# Shaping a minibinder against a bacterial pyrophosphokinase

Our target is 2-amino-4-hydroxy-6-hydroxymethyldihydropteridine pyrophosphokinase, from unclassified Gammaproteobacteria: MEFNHMPKEVFLGLGSNQGDSVSILRLAAWELSEISECEILGSSIWKTTPEGFSESVPDFFNAVVRIITDMTPEKLLDFVLSIETQLGRSSSQKFCHYRSRLIDIDIIDFGGLISDSDQLTLPHPRAHLRQFVLRPLLEISPDFKFPNMRESLEYLLDLAEDNRMSRISPLILSE

We start from this 65-residue minibinder: RRRRRARRRRRAVRIMASMFERNGVKMTVEELSKMTNEELLEIMEKFLEKIGLPGLLPVFKRWLQ

Predicted complex (target, then binder):
């Protein structure tokens, strides 16, 4: 219906806090590479250590990818959900409750589109507040700006809550 | 195409090698690259079972097609 025949630049956030999270993020990135019109960009994988002495809260692992796609936002969301389902079924524990997913994939920005549908809000409504989105995003697209904001990534990163983050390894393994 | 399939296989092998290294299994990219896809999947099935992620096998099957 719309005039969406031109490929769009799309940024996605990846997160995992169960299983071999580094490998799971890499598998998700490779699934996304299959639908990209061009070679994808991937950030480093960043680890966030829970503050304090709560030993029961696992480390979080995050990365950002940029793809180029002519899919609609709705089609991309369906694809993303299928990846989450496929990787979530990788858990060997049958008693994992509603937190059994091995990976979460969020659409951060879809070609600068501003939209608020029942199923998908674009840009992601809280990404600009999250250090674990902003730092990887700065790595791969330093001039990126959220479509509804004028602030630079550096400015937004200075405002974000300081999480204890460390760079772990590349998301995209070189040949 | 055959170039795309070959590129996909190389990527899969690199991920497999990284997973092995992260989990203490000594298998290099060179060793894995010499195996057939059937041999790779057999090794991956046993490995994934051991590390508690048997559901990932279909992902590798799709990648090696």
């Amino acid at each position: 219906m719309e005039f969406n025949h031109m490929p769009k630049e799309v940024f996605l956030g990846l997160g995992s806090n169960q299983g071999d999270s580094v490998s799971i993020l890499r598998l998700a990135a490779w699934e996304l590479s299959e639908i990209s019109e061009c070679e994808i960009l991937g950030s480093s994988i960043w680890k966030t250590t829970p503050e304090g002495f709560s030993e029961s809260v696992p480390d979080f692992f995050n990365a950002v990818v940029r793809i180029i796609t002519d899919m609609t936002p709705e089609k991309l969301l369906d694809f993303v959900l299928s990846i989450e389902t496929q990787l979530g079924r990788s858990s060997s524990q049958k008693f994992c409750h509603y937190r059994s997913r091995l990976i979460d994939i969020d659409i951060i920005d879809f070609g600068g589109l501003i939209s608020d549908s029942d199923q998908l809000t674009l840009p992601h409504p809280r990404a600009h507040l999250r250090q674990f989105v902003l730092r990887p995003l700065l790595e791969i697209s330093p001039d990126f700006k959220f479509p509804n904001m004028r602030e630079s990534l550096e400015y937004l990163l200075d405002l974000a809550e300081d999480n204890r983050m460390s760079r772990i390894s590349p998301l995209i393994l070189s040949e | 195409r055959r170039r795309r399939r070959a590129r996909r296989r190389r990527r899969a092998v690199r991920i497999m090698a990284s997973m092995f290294e992260r989990n203490g299994v000594k298998m290099t990219v060179e060793e894995l690259s010499k195996m057939t896809n059937e041999e790779l999947l057999e090794i991956m099935e046993k490995f994934l079972e051991k590390i508690g992620l048997p559901g990932l096998l279909p992902v590798f099957k799709r990648w090696l097609q």

The site centres on the target helix that carries Ser23, Arg26, Leu27, Trp30, Glu31 and Glu34. Around it lie the target's Asp20 loop, a neighbouring helix ending in Gln86 and Leu87, and its C-terminal tail. The binder meets this surface with its helices 1 and 4.

Every structure and binding effect here is computed rather than measured. We compare each mutant with the best design so far, which we call the working design.

## G55Q+W63Y

We begin with G55Q+W63Y, and computed binding goes up. On binder helix 4, Gly55 only grazes the target's Arg89, whereas glutamine reaches out to hydrogen-bond with the target backbone at Leu87 and Arg89. Tyr63 keeps the tryptophan's contact with target Trp30 and its hydrogen bond to Glu31, and adds packing against Leu27. Either mutation could be responsible, and we carry both forward.

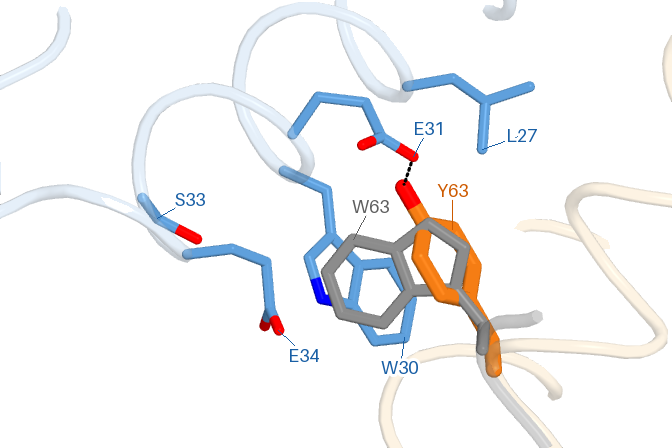
W63Y, with the old side chain in gray, the new in orange, and target residues including Leu27, Trp30 and Glu31 in blue. In every panel, a dashed line is a polar contact in that particular model; some don't hold up in repeat predictions, and the text doesn't count them.

## S18D+N23D

On helix 1, S18D+N23D gives a better predicted binder. The hydrogen bond from Ser18 to the target's Arg26 becomes a salt bridge, a plausible source of the gain. Asn23 only brushes target Asp20, and its replacement has no lasting partner. We cannot separate the two effects, and both aspartates join the working design.

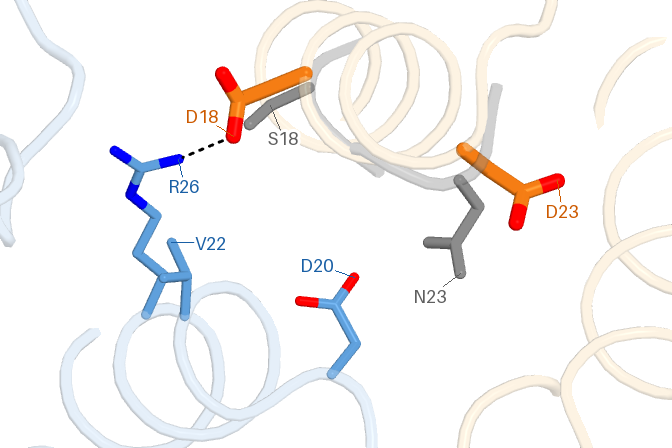
S18D+N23D beside the target's Asp20, Val22 and Arg26.

## A12E+L56F

A12E+L56F is predicted to be severely damaging. Glu12 rests on the target's Trp30 as alanine does, but brings a charge to that ring. Phe56 keeps leucine's partners, target Leu27 and Leu87, and adds Ile24, while the binder's Gln55 loses its hydrogen bond to the Leu87 backbone. The charge or the bulk could be at fault, and we keep neither.

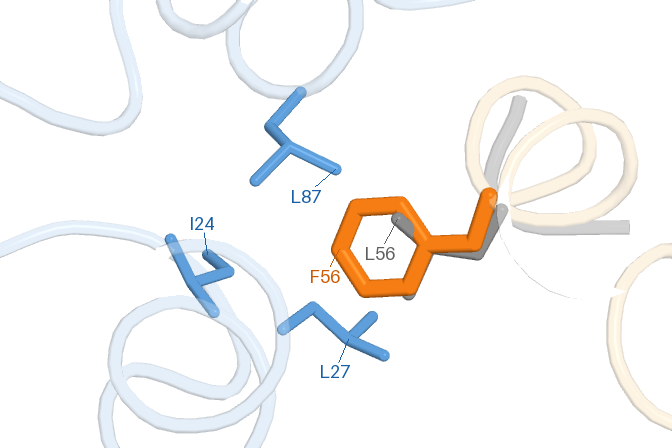
L56F among the target's Ile24, Leu27 and Leu87.

## R14Y+L56H

With R14Y+L56H, computed binding goes down sharply. In the working design, Arg14 lies along the target's tail and hydrogen-bonds to the Ser174 backbone, while the binder's Leu56 meets target Leu27 and Leu87. The mutant cannot be placed reliably, so we have no new contacts to read. A polar histidine may suit those leucines poorly, but the tyrosine could also matter.

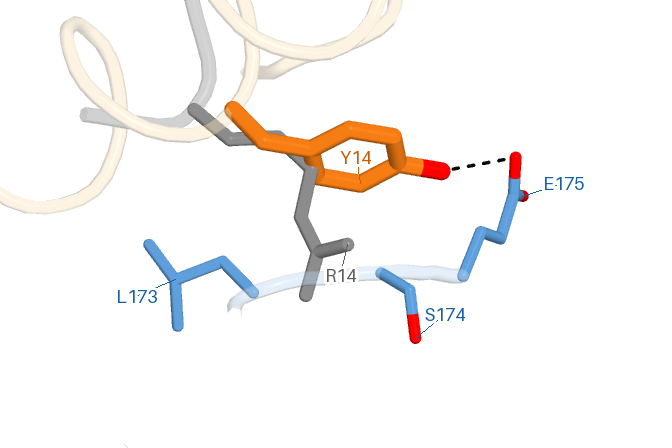
R14Y with the target's Leu173, Ser174 and Glu175.

## Y63K

Y63K is predicted to be advantageous. Tyrosine lies against the target's Leu27, Trp30 and Glu31, hydrogen-bonding to the Leu27 backbone and to Glu31. Lysine gives up Leu27, still runs along Trp30, and forms salt bridges with Glu31 and Glu34. A flexible, positively tipped chain seems to suit this acidic patch better than a ring does. Lys63 enters the working design.

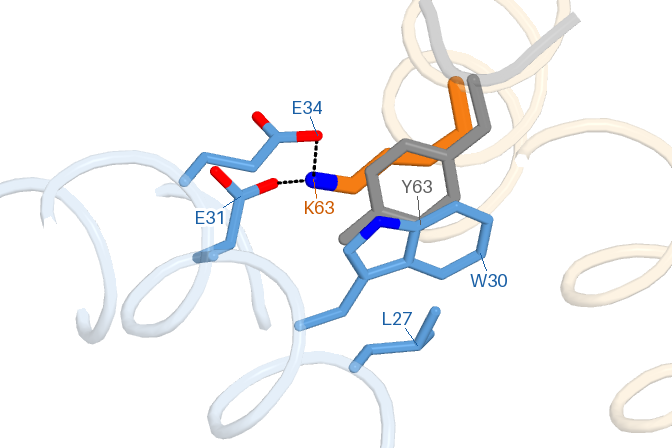
Y63K facing the target's Leu27, Trp30, Glu31 and Glu34.

## R14L+K63Y

The R14L+K63Y mutant is expected to be a weaker binder. Leu14 still touches the target's Leu173, but its side chain cannot make arginine's hydrogen bond to the Ser174 backbone. Tyr63 trades the salt bridges with target Glu31 and Glu34 for packing and a hydrogen bond to Glu31. That undoes our last gain and may be enough to explain the decline.

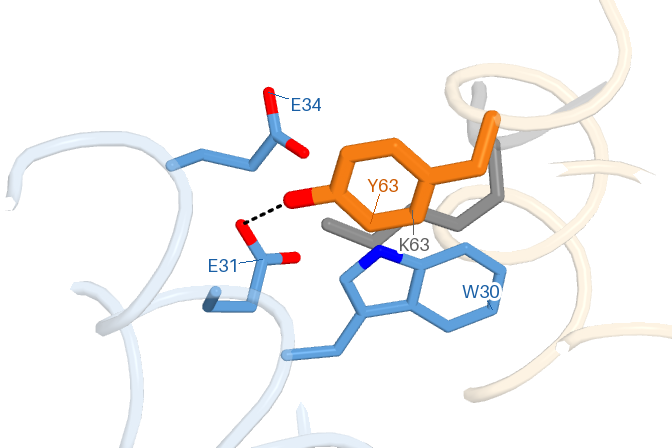
K63Y with the target's Trp30, Glu31 and Glu34.

## L53Q+K63Y

L53Q+K63Y makes a poorer predicted binder. In the loop before helix 4, Leu53 rests on the target's Asp20, and glutamine moves that contact to Gly19. Tyr63 again forfeits the salt bridges to the target's glutamates, which makes it the likelier cause. We stay with lysine.

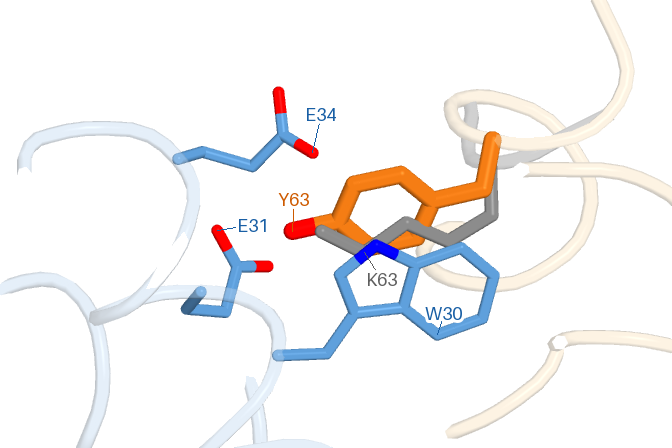
K63Y in this mutant, beside target Trp30, Glu31 and Glu34.

## R8H+R14L

R8H+R14L leaves computed binding about level. His8 stays against the target's Trp30 and replaces arginine's salt bridge to Glu34 with a hydrogen bond. Leu14 again touches the target's tail without bonding to its backbone. Unless the mutations offset each other, neither arginine is essential, which points to Tyr63 as the trouble in R14L+K63Y. With no gain, the working design stands.

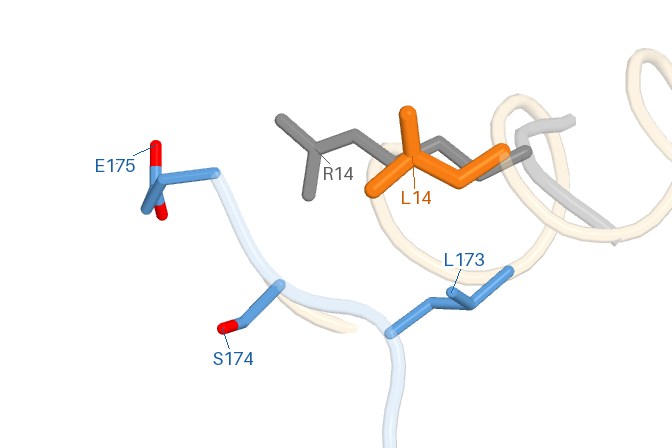
R14L alongside the target's Leu173, Ser174 and Glu175.

## R62K

R62K is predicted to be tolerated, with no real change. On helix 4, Arg62 makes a salt bridge with the target's Glu31 and a hydrogen bond to Gln86. The shorter lysine loses both and only skims Gln86. Those attractive-looking contacts apparently contribute little overall, though we have no reason to replace the arginine.

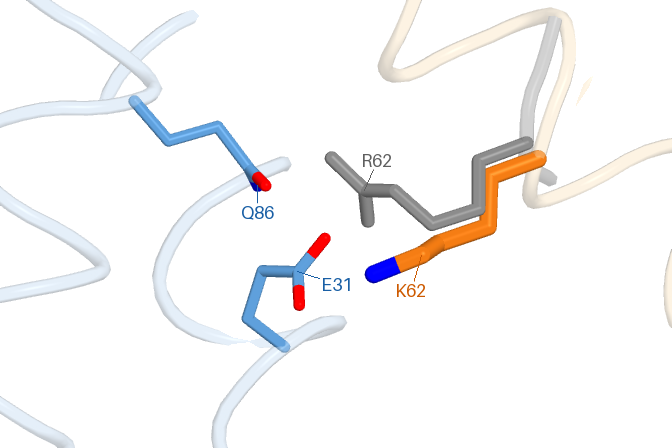
R62K near the target's Glu31 and Gln86.

## L53Q

On its own, L53Q hardly moves computed binding. Leucine's packing on the target's Asp20 gives way to contact with Gly19 and a hydrogen bond to the Asp20 backbone. This looks like an even trade, and it supports blaming the tyrosine in L53Q+K63Y. Leu53 stays.

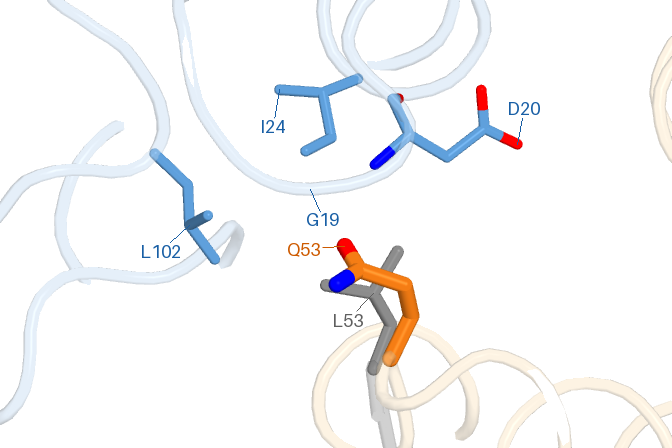
L53Q with the target's Gly19, Asp20, Ile24 and Leu102.

## R8H+P58G

R8H+P58G is expected to bind about as well as the working design. Histidine once more lies on the target's Trp30 and hydrogen-bonds to Glu34 in place of the salt bridge. At binder position 58, in helix 4, neither proline nor glycine keeps in touch with the target, which fits the quiet result. Neither mutation is adopted.

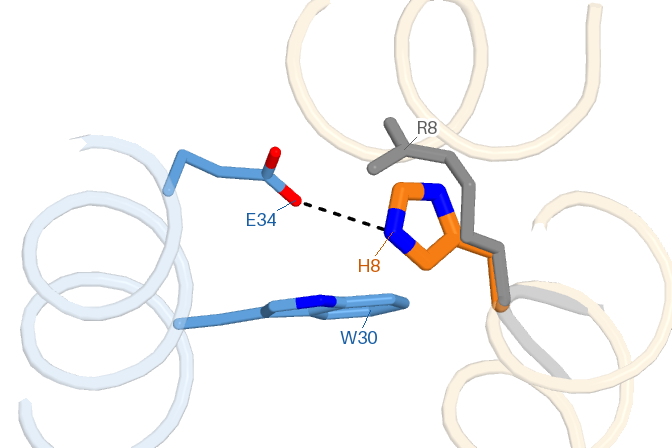
R8H next to the target's Trp30 and Glu34.

## R8P+L56G

R8P+L56G is a far poorer predicted binder. No dependable complex emerges, so we reason from what is removed. Glycine has no side chain to fill Leu56's place against target Leu27 and Leu87. Proline takes away the arginine that meets target Trp30 and Glu34, and may distort helix 1. Since histidine is tolerated at position 8, the lost charge alone is an unlikely explanation.

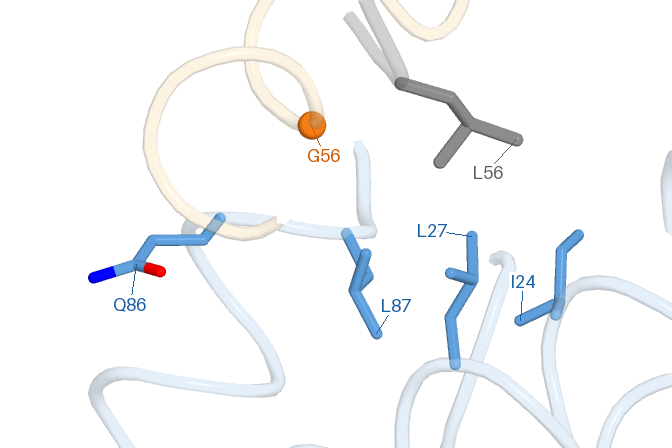
L56G with the target's Ile24, Leu27, Gln86 and Leu87.

## R8W

Computed binding holds steady with R8W. Tryptophan lies against the target's Trp30 and Glu34, without arginine's salt bridge. Arginine, histidine and tryptophan all reach Trp30 and fare alike, suggesting that this position needs no positive charge. The working design keeps Arg8.

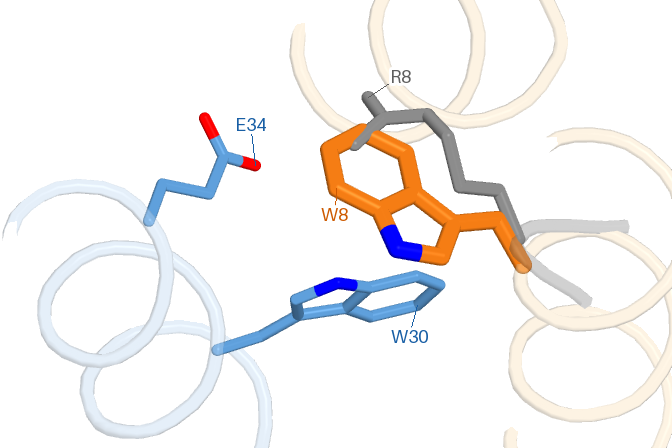
R8W beside the target's Trp30 and Glu34.

## R14L+L53Y

For R14L+L53Y, computed binding goes down. Leu14 again lacks the hydrogen bond to the target's Ser174, and Tyr53 leaves target Asp20 for Gly19 and Leu102. Because R14L is tolerated alongside R8H, suspicion falls on the bulky ring in the loop, although this pair does not isolate it. We drop both.

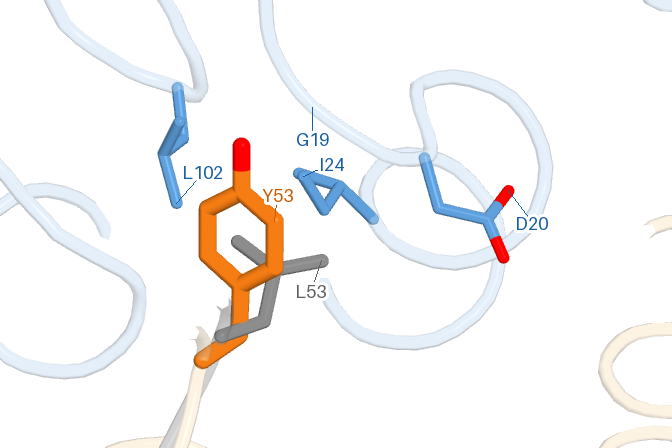
L53Y among the target's Gly19, Asp20, Ile24 and Leu102.

## R11Q

R11Q is predicted to be neutral. Both arginine and glutamine reach from helix 1 to lean on the target's Trp30. The contact probably depends more on the side chain's carbon stem than on its charged tip. We leave Arg11 in place.

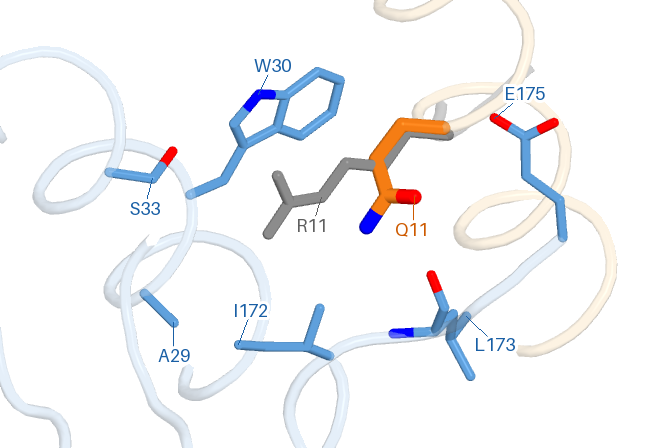
R11Q with target residues including Trp30, Ser33 and Leu173.

## L56F

L56F alone is expected to be a much weaker binder. Phenylalanine touches the target's Ile24 as well as Leu27 and Leu87, while the binder's Leu53 loses its contact with target Asp20. The ring is probably too large or rigid for a space that leucine fits, so touching more residues need not mean better packing. This mutation could account for the fall with A12E+L56F, leaving the effect of Glu12 unknown.

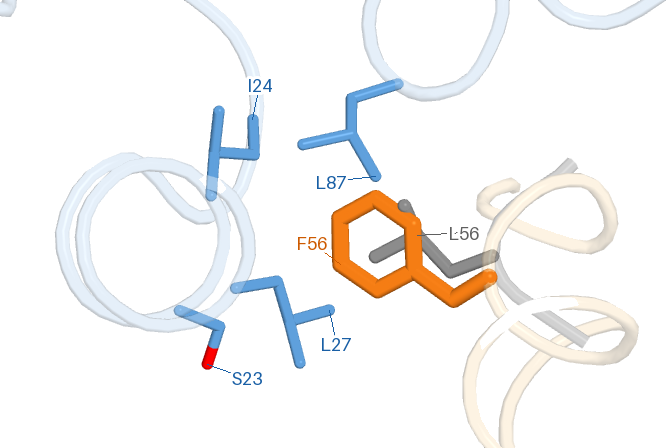
L56F with the target's Ser23, Ile24, Leu27 and Leu87.

## R22M

R22M sends computed binding steeply down. From helix 1, Arg22 forms a salt bridge with the target's Asp20, lies against Val22 and hydrogen-bonds to Ser23, despite the like charge of target Arg26 nearby. Methionine holds none of these contacts, and the binder shifts: its Arg8 and Arg11 leave target Trp30, and its Met16 and Met19 arrive there. Arg22's polar contacts appear to hold the helix in register, and it stays.

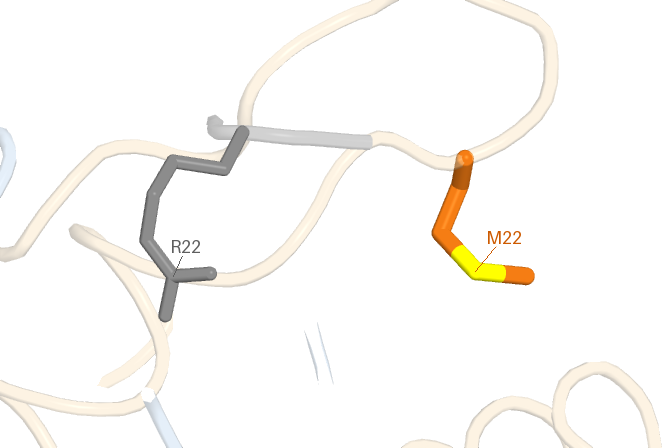
R22M, with the old binder laid onto the new pose and no target residue close enough to draw.

## I15P+Q55E

I15P+Q55E is predicted to be highly damaging. In the working design, Ile15 sits on the target's Trp30, and Gln55 bonds to the backbone of target Leu87. The mutant's placement is too uncertain to interpret. Proline could break helix 1, and a charged glutamate cannot donate a hydrogen bond as glutamine does, but we cannot divide the blame.

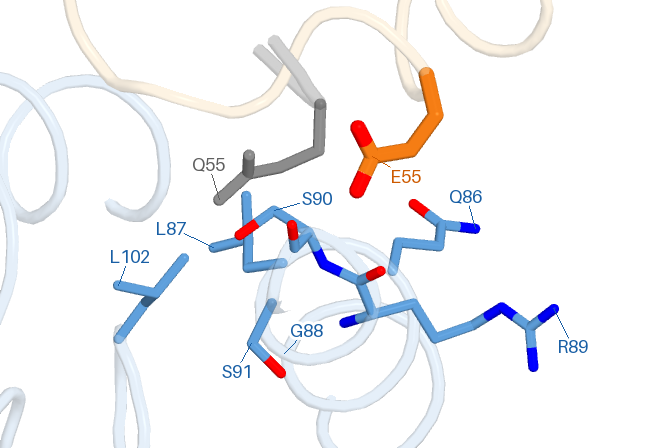
Q55E with target residues including Leu87, Gly88 and Arg89.

## L53I+Q55N

L53I+Q55N yields a poorer predicted binder. Isoleucine, branched closer to its backbone than leucine, makes only glancing contact with the target's Asp20 and Leu102. The shorter Asn55 keeps the hydrogen bond to target Leu87 but no longer rests on Gly88. Looser packing at either position may explain the loss, and we keep neither mutation.

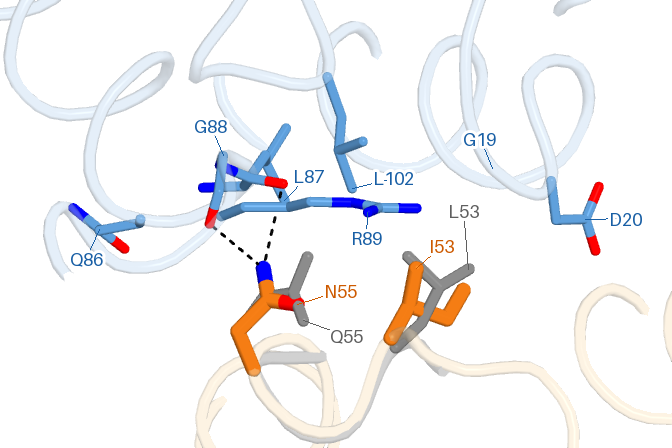
L53I+Q55N with target residues including Asp20, Leu87, Gly88 and Leu102.

## S18D+N23D+G55Q+W63K

The best design overall carries S18D+N23D+G55Q+W63K, with position 63 reached by way of tyrosine. It is a far better predicted binder than the start, and its interface is modelled with confidence.

Here is its sequence: RRRRRARRRRRAVRIMADMFERDGVKMTVEELSKMTNEELLEIMEKFLEKIGLPQLLPVFKRKLQ

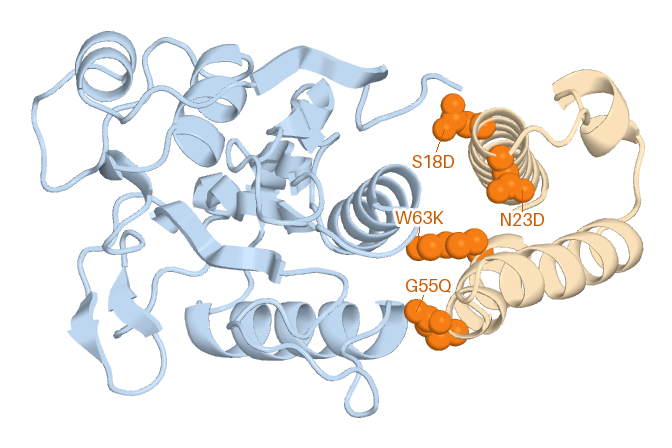
The whole final complex, with the target in pale blue, the binder in pale orange, and side chains that differ from the start as orange spheres.

## What this target wants from a binder

The predictions speak most clearly at three binder positions. They favor arginine at 22, where it engages the target's Asp20 and Ser23. They favor leucine at 56, against target Leu27 and Leu87, a hydrophobic patch also covered by the binder's untested Val59 and Phe60. At 63 they prefer lysine to tyrosine, with its stem along target Trp30 and its charge meeting Glu31 and Glu34.

They also favor aspartate at binder position 18, opposite target Arg26, and glutamine at 55, reaching the backbone of target Leu87, although that evidence comes from paired mutations. There is more freedom elsewhere in the binder: histidine or tryptophan at 8, glutamine at 11 or 53, lysine at 62 and probably leucine at 14 are all predicted to be tolerated.

What should we avoid? The predictions argue most directly against phenylalanine at 56 and methionine at 22. Paired mutations also caution against glycine or histidine at 56, tyrosine at 53 and proline in helix 1. The computed preference is for a closely fitted aliphatic centre, flanked by charges that complement the two ends of the target helix.